The starting design was a 112-residue nanobody directed at the YcgL domain-containing protein CVV10_02780 from Gammaproteobacteria. All structures and binding effects described here were computed, and none was measured.

Target sequence: MDDKRLLCTVYRSPKREGMYLYVRKDADLGELPEGLRKVFGAPALAMNLLLHAGRPLARVPVETVMTAIREQGFYLQMPPAESEPPLPLARNPDDA

Starting nanobody: EVQLVESGGGLVQAGGSLRLSCVASGIGANTDAMAWYRQPPGNERDWVATIIDKITMYADSVKGRFTVSRDNAKNTLYLQMNSLEPEDTATYYCWDIDKDIWGQGTLVTVSS

Co-folded model of the target and the binder:
Amino acid sequence: MDDKRLLCTVYRSPKREGMYLYVRKDADLGELPEGLRKVFGAPALAMNLLLHAGRPLARVPVETVMTAIREQGFYLQMPPAESEPPLPLARNPDDA
Amino acid sequence: EVQLVESGGGLVQAGGSLRLSCVASGIGANTDAMAWYRQPPGNERDWVATIIDKITMYADSVKGRFTVSRDNAKNTLYLQMNSLEPEDTATYYCWDIDKDIWGQGTLVTVSS
């Protein structure tokens, strides 16, 4: 596996709008901490995403997410307190 | 009904330290999945730190300066804040993520 790339699955929380869970694509969600599974609820698939330095994320450095997935098996993106659509991908100048 | 009460806020000079507490009380109270948010004056409430089971997470702006912890025997969540900067001035709130319950907040003012 290329160390500079990581294929992940992004899940959305049905219980907490704006909360996202990033895991390796083939991850066993049953291995996640029980407390995390309880607060997150039944994961709803949002997207599959190839993480690498050339793909900035909207709210967090991509390297932070990749490191978390490699070291602990997941990255949990906490919701903002205000209603703001937290897209996993950063908007760039080419987006309409 | 579960209630959260923050305390430990106050006025501190830049470079100083404070420890905030959040006590969870009532039937069913626990500190299993908790977060700290803060609201600077005139701004939106922003995420600061989270503790779920043994996992701690921090916003980049506070990493290395703030530590979230808890004492399960006391149903109390803590935020140790070191090397405080004027930009840390805010009302700090604790949030029970699973129950979706917020405390009323504690004001921290960092003077330069």

Residues are numbered sequentially along each chain, not by an antibody scheme. The nanobody's CDR2 lay against the target's P33, helical G35 and L36, and F74, L76 and M78. CDR3 reached the target's K15, R16, K38, V39, M78 and P79, while framework residues Y37, R45 and W47 covered the target loop from M78 to A81. Each round made substitutions in the baseline, the best nanobody so far.

## Round 1: A33I

A33, in CDR1, only grazed the target's V39. A33I was predicted to be tolerated, with no real change, and the baseline stayed. Isoleucine rested on the target's G35 and V39, but the nanobody's M57 lost contact with target M78, perhaps cancelling any gain.

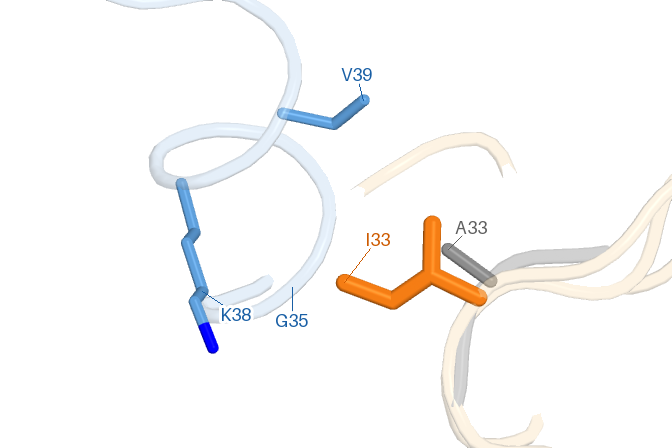
A33I beside target G35, K38 and V39, with the old side chain gray, the new one orange and target residues blue. Only one of the repeated predictions is pictured each time, with dashes for its possible hydrogen bonds; only those that persist from model to model count as bonds in the text.

## Round 2: I97Y

I97, in CDR3, lay against the target's V39 and M78 and hydrogen-bonded through its backbone to target R16. I97Y came out far behind in the prediction. The variant could not be placed with confidence, so its contacts are unknown; the ring may have been too bulky for this site.

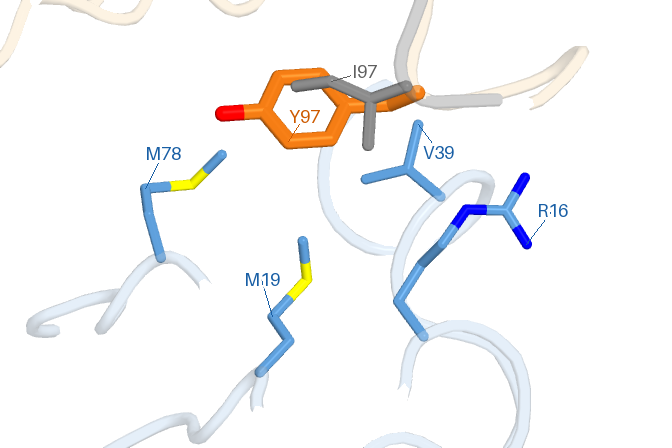
I97Y laid onto the earlier design's pose, with target R16, M19, V39 and M78.

## Round 3: D53L and D98Q

D53, in CDR2, touched the target's P33 and hydrogen-bonded to its G35 backbone. D98, in CDR3, formed salt bridges with target K15 and K38, touched V39 and made a backbone hydrogen bond to R16. Together, D53L and D98Q were predicted to be damaging.

The nanobody adopted a different pose, with L53 on the target's M78 and P79, and Q98 touching target M78 and bonding to the L76 backbone. Neither substitution could be blamed alone.

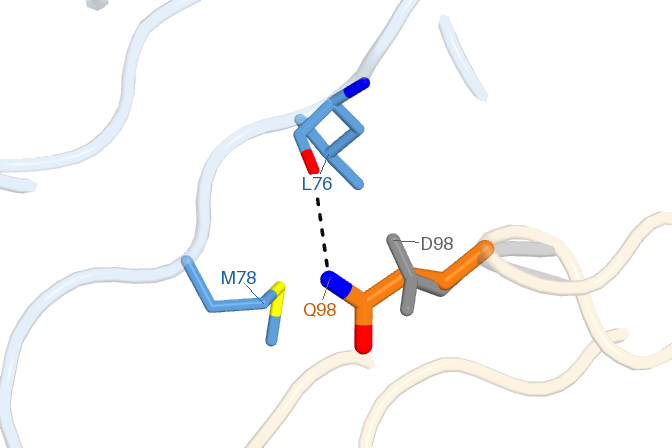
D98Q near target L76 and M78, with the old nanobody laid onto the new pose.

## Round 4: I52V

I52, in CDR2, sat against the target helix at G35 and L36. I52V came out level in the prediction and was not adopted. Valine kept both contacts, suggesting that the smaller branched side chain sufficed here, although the nanobody's M57 again lost target M78.

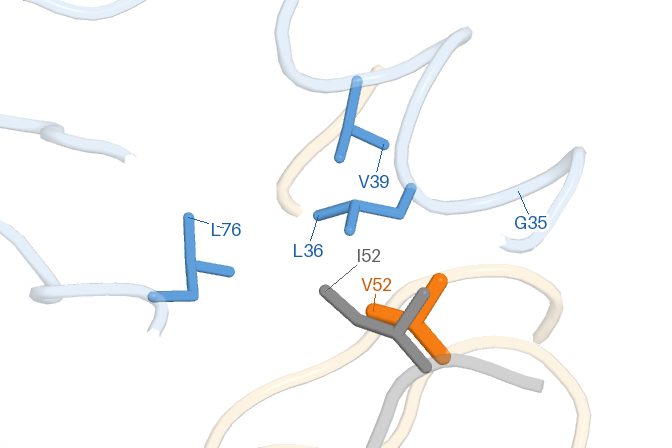
I52V with target G35, L36, V39 and L76.

## Round 5: D53Y

D53Y, made alone, replaced the aspartate that touched the target's P33 and bonded to its G35 backbone. It was predicted to be advantageous and became the baseline. Tyrosine gave up the hydrogen bond and lay against target G35. Glycine has no side chain, so it probably left a flat patch of helix that a ring could cover.

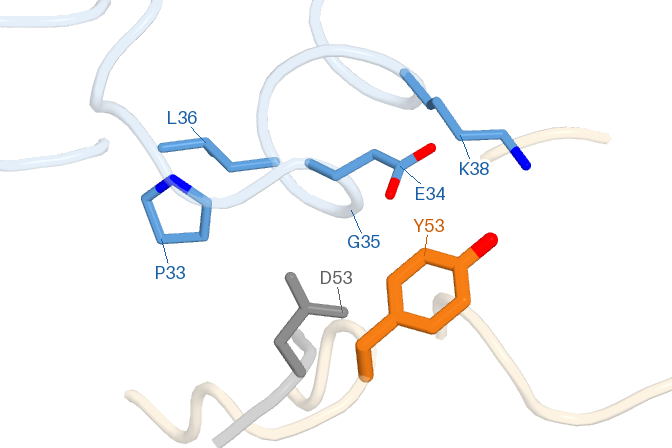
D53Y with target P33, E34, G35, L36 and K38.

## Round 6: A33Y

A33Y put an aromatic ring where CDR1's alanine had brushed the target's V39. The variant came out behind in the prediction. Y33 touched target G35, K38 and V39, so more contact was not enough. A space that accepted isoleucine may have been cramped for tyrosine.

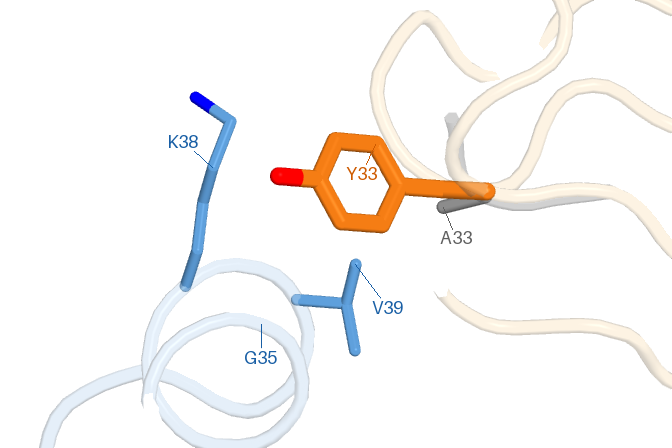
A33Y with target G35, K38 and V39.

## Round 7: M57Q

In this baseline, CDR2's M57 rested on L76 in a target strand. M57Q came out ahead in the prediction and was carried forward.

Glutamine lay along the target's Y75 and L76 and hydrogen-bonded to its Q72 and L76 backbone, while the nanobody's I55 gained contact with target L36. Glutamine has roughly methionine's reach, but its amide can donate and accept hydrogen bonds, which likely suited the exposed strand backbone.

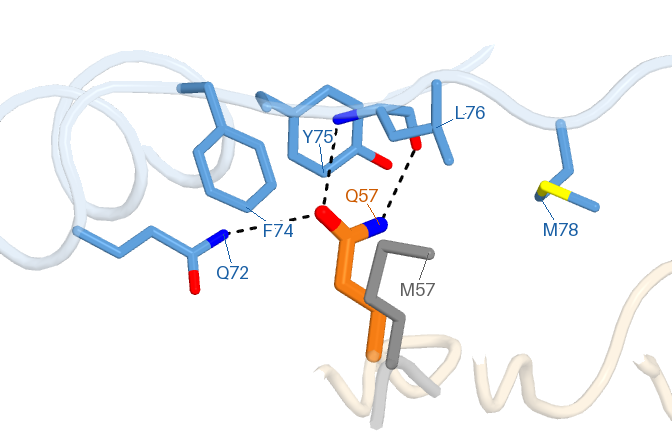
M57Q with target Q72, F74, Y75, L76 and M78.

## Round 8: Y53E

Y53E exchanged the ring covering the target's G35 for an acidic chain. The prediction placed it behind the baseline. Glutamate touched target G35 and bonded to its backbone, but this apparently did not replace a broad aromatic face.

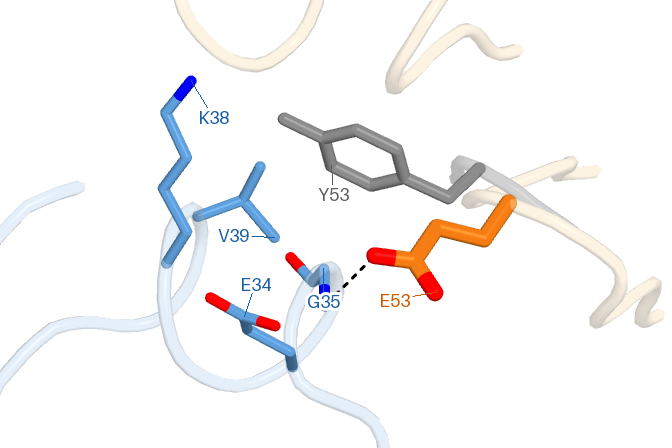
Y53E with target E34, G35, K38 and V39.

## Round 9: I97L

I97 now touched the target's M78 and kept its backbone bond to target R16. I97L was predicted to be damaging. Leucine retained both interactions and added target V39, so the contacts did not explain the loss. Isoleucine's branching next to the backbone may have suited the loop better.

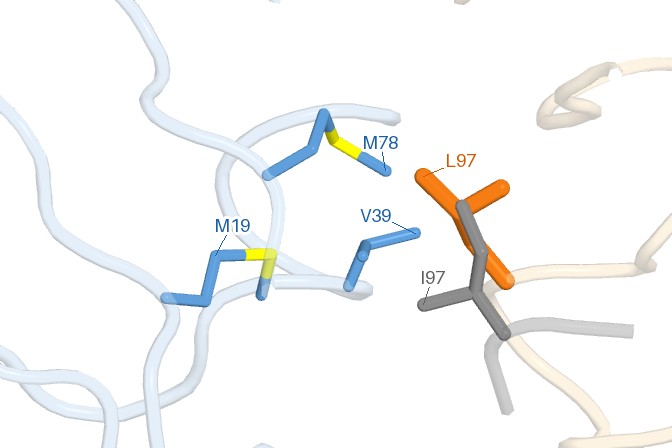
I97L with target M19, V39 and M78.

## Round 10: N30S and I52V

N30, in CDR1, had no consistent contact with the target, and I52 now leaned on target V39. The combination of N30S and I52V came out behind in the prediction. S30 stayed clear of the target and V52 still touched V39, leaving no visible cause. Valine had been tolerated earlier, but on another baseline, so the loss could not be assigned to N30S.

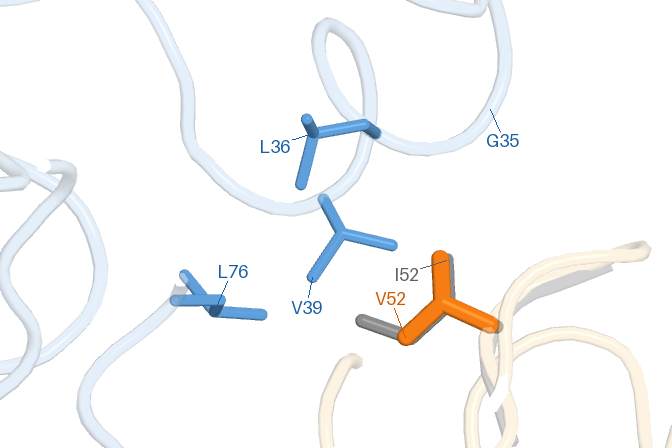
I52V with target G35, L36, V39 and L76.

## Round 11: I52L

I52L moved the branch point of the side chain resting on the target's V39. It was predicted to be severely damaging. Leucine touched target L36 instead of V39. Isoleucine and valine both branch at the beta carbon, and that shape may have been what fitted against the helix.

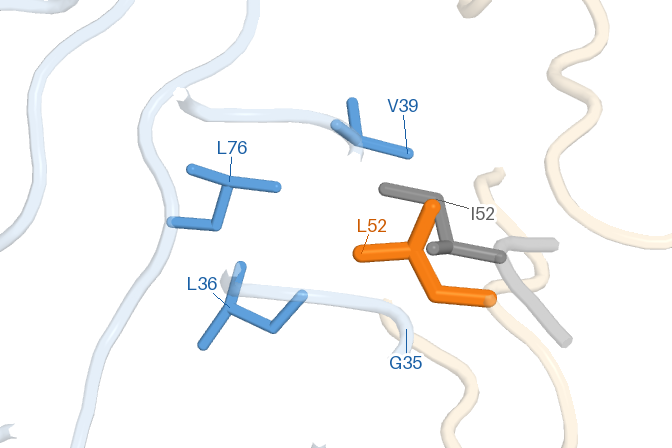
I52L with target G35, L36, V39 and L76.

## Round 12: Y53G

Y53G removed the side chain lying on the target's G35. This variant came out behind in the prediction. G53 made no lasting contact, and target L36 was touched by the nanobody's I52 instead of I55. Lost ring contact and a more flexible CDR2 were both plausible causes.

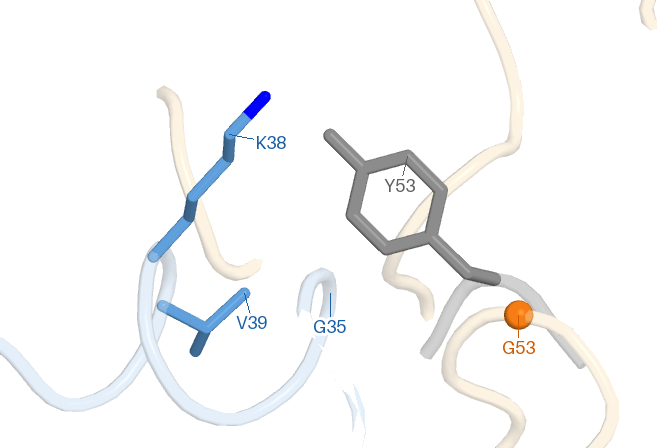
Y53G with target G35, K38 and V39.

## Round 13: I55V and D98Q

I55, in CDR2, touched the target's P33, L36 and F74. D98 no longer showed its initial salt bridges, only the backbone bond to target R16. I55V with D98Q was predicted to be advantageous, and both entered the baseline.

V55 kept target P33 and F74, while the nanobody's I52 took over L36. Q98 kept the R16 bond and added target V39. A smaller residue may have let CDR2 settle, or a neutral one may have suited V39 better; the round could not separate these effects.

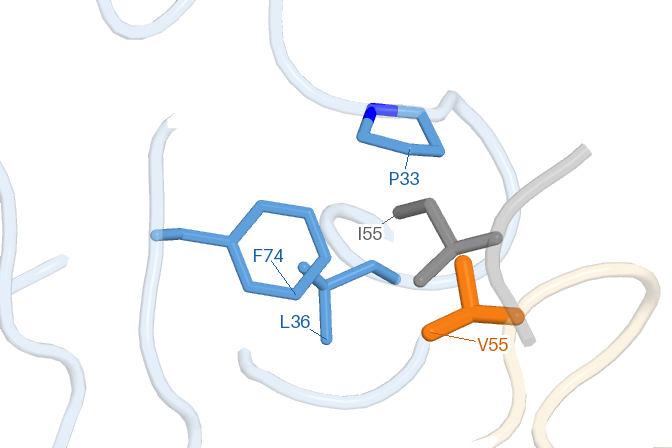
I55V with target P33, L36 and F74.

## Round 14: Y53D

Y53D restored the original aspartate in place of the ring on the target's G35. In the prediction, it came out behind. Aspartate bonded to the backbone of target E34 and G35. The nanobody's I52 and I97 gained target G35 and V39 respectively, but its A33 and I52 lost V39, and V55 lost P33. Backbone bonds again seemed a poor exchange for the ring.

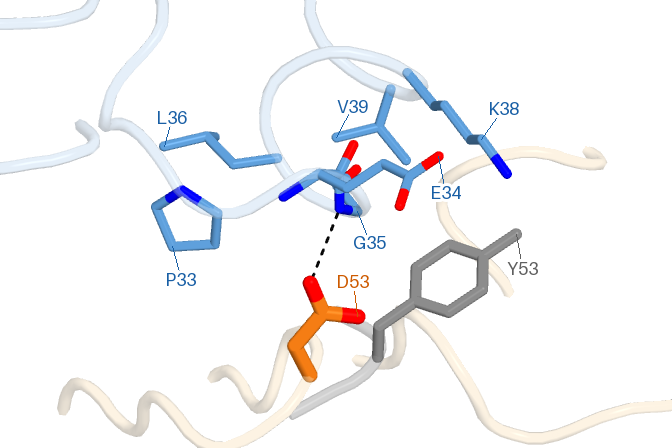
Y53D with target P33, E34, G35, L36, K38 and V39.

## Round 15: W95F

W95, in CDR3, spanned the target's R16, M78 and P79. W95F was predicted to be damaging. Phenylalanine only skimmed target R16, probably because its single ring could not bridge the two target loops.

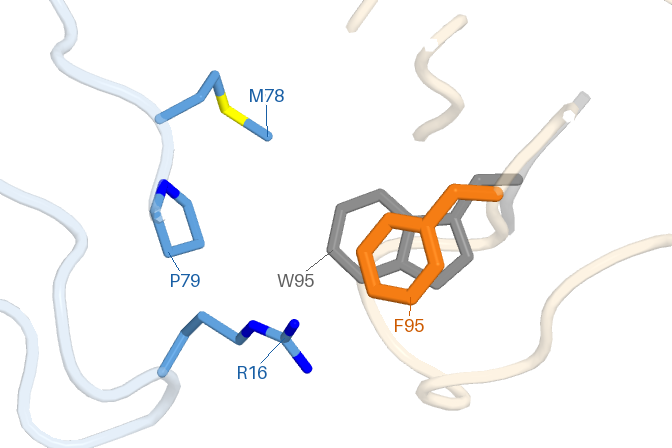
W95F with target R16, M78 and P79.

## Round 16: D100W

D100, in CDR3, lay against the target's R16 and by now formed a salt bridge with it. D100W came out far behind in the prediction. Tryptophan made only glancing contact with target R16 and E17, and the nanobody's W95, I97 and Q98 all lost their interactions with R16. The aspartate had likely held that arginine in place for the rest of CDR3.

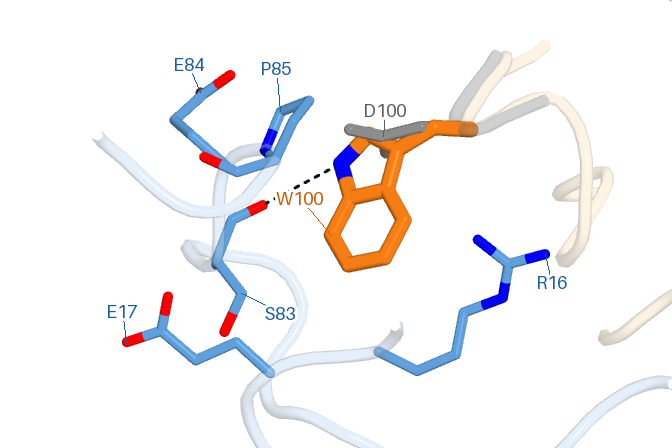
D100W with target R16, E17, S83, E84 and P85.

## The final design

The best design was the round 13 baseline, carrying D53Y, I55V, M57Q and D98Q. It came out far ahead of the start in the prediction, with a confidently modelled interface.

Final nanobody: EVQLVESGGGLVQAGGSLRLSCVASGIGANTDAMAWYRQPPGNERDWVATIIYKVTQYADSVKGRFTVSRDNAKNTLYLQMNSLEPEDTATYYCWDIQKDIWGQGTLVTVSS

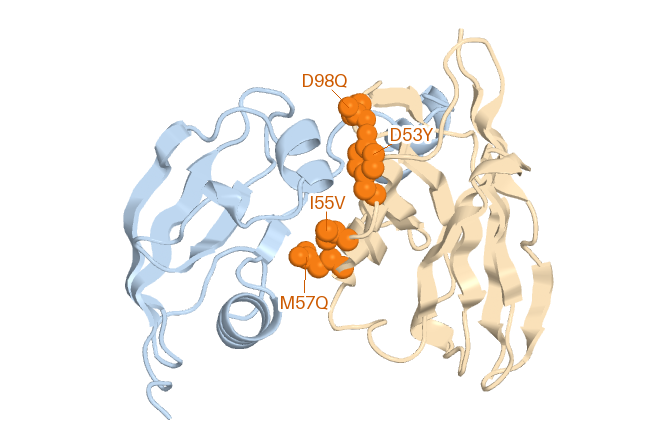
The final complex, with the target pale blue, the nanobody pale orange and side chains that differ from the start as orange spheres.

## What this target wants

Around the target's R16 and M78, the predictions favored keeping the nanobody's CDR3 anchors: a large aromatic at W95, a beta-branched hydrophobe at I97 and an acid at D100. Along the target helix, they favored isoleucine at nanobody position 52, tyrosine at 53 and a modest side chain at 33. At the target strand, they favored the hydrogen-bonding amide of the nanobody's Q57. Its V55 and Q98 were supported only as a pair.

The framework also contributed, though it was never varied: Y37, R45, W47 and W102 met the target's M78 to A81 loop, and D60 bonded to target T64.

The predictions argued against leucine at nanobody positions 52 or 97, tyrosine at 33 or 97, an acid or glycine at 53, a smaller ring at 95 and tryptophan at 100. Side-chain shape and a well-placed polar partner appeared to matter more than simply adding contacts.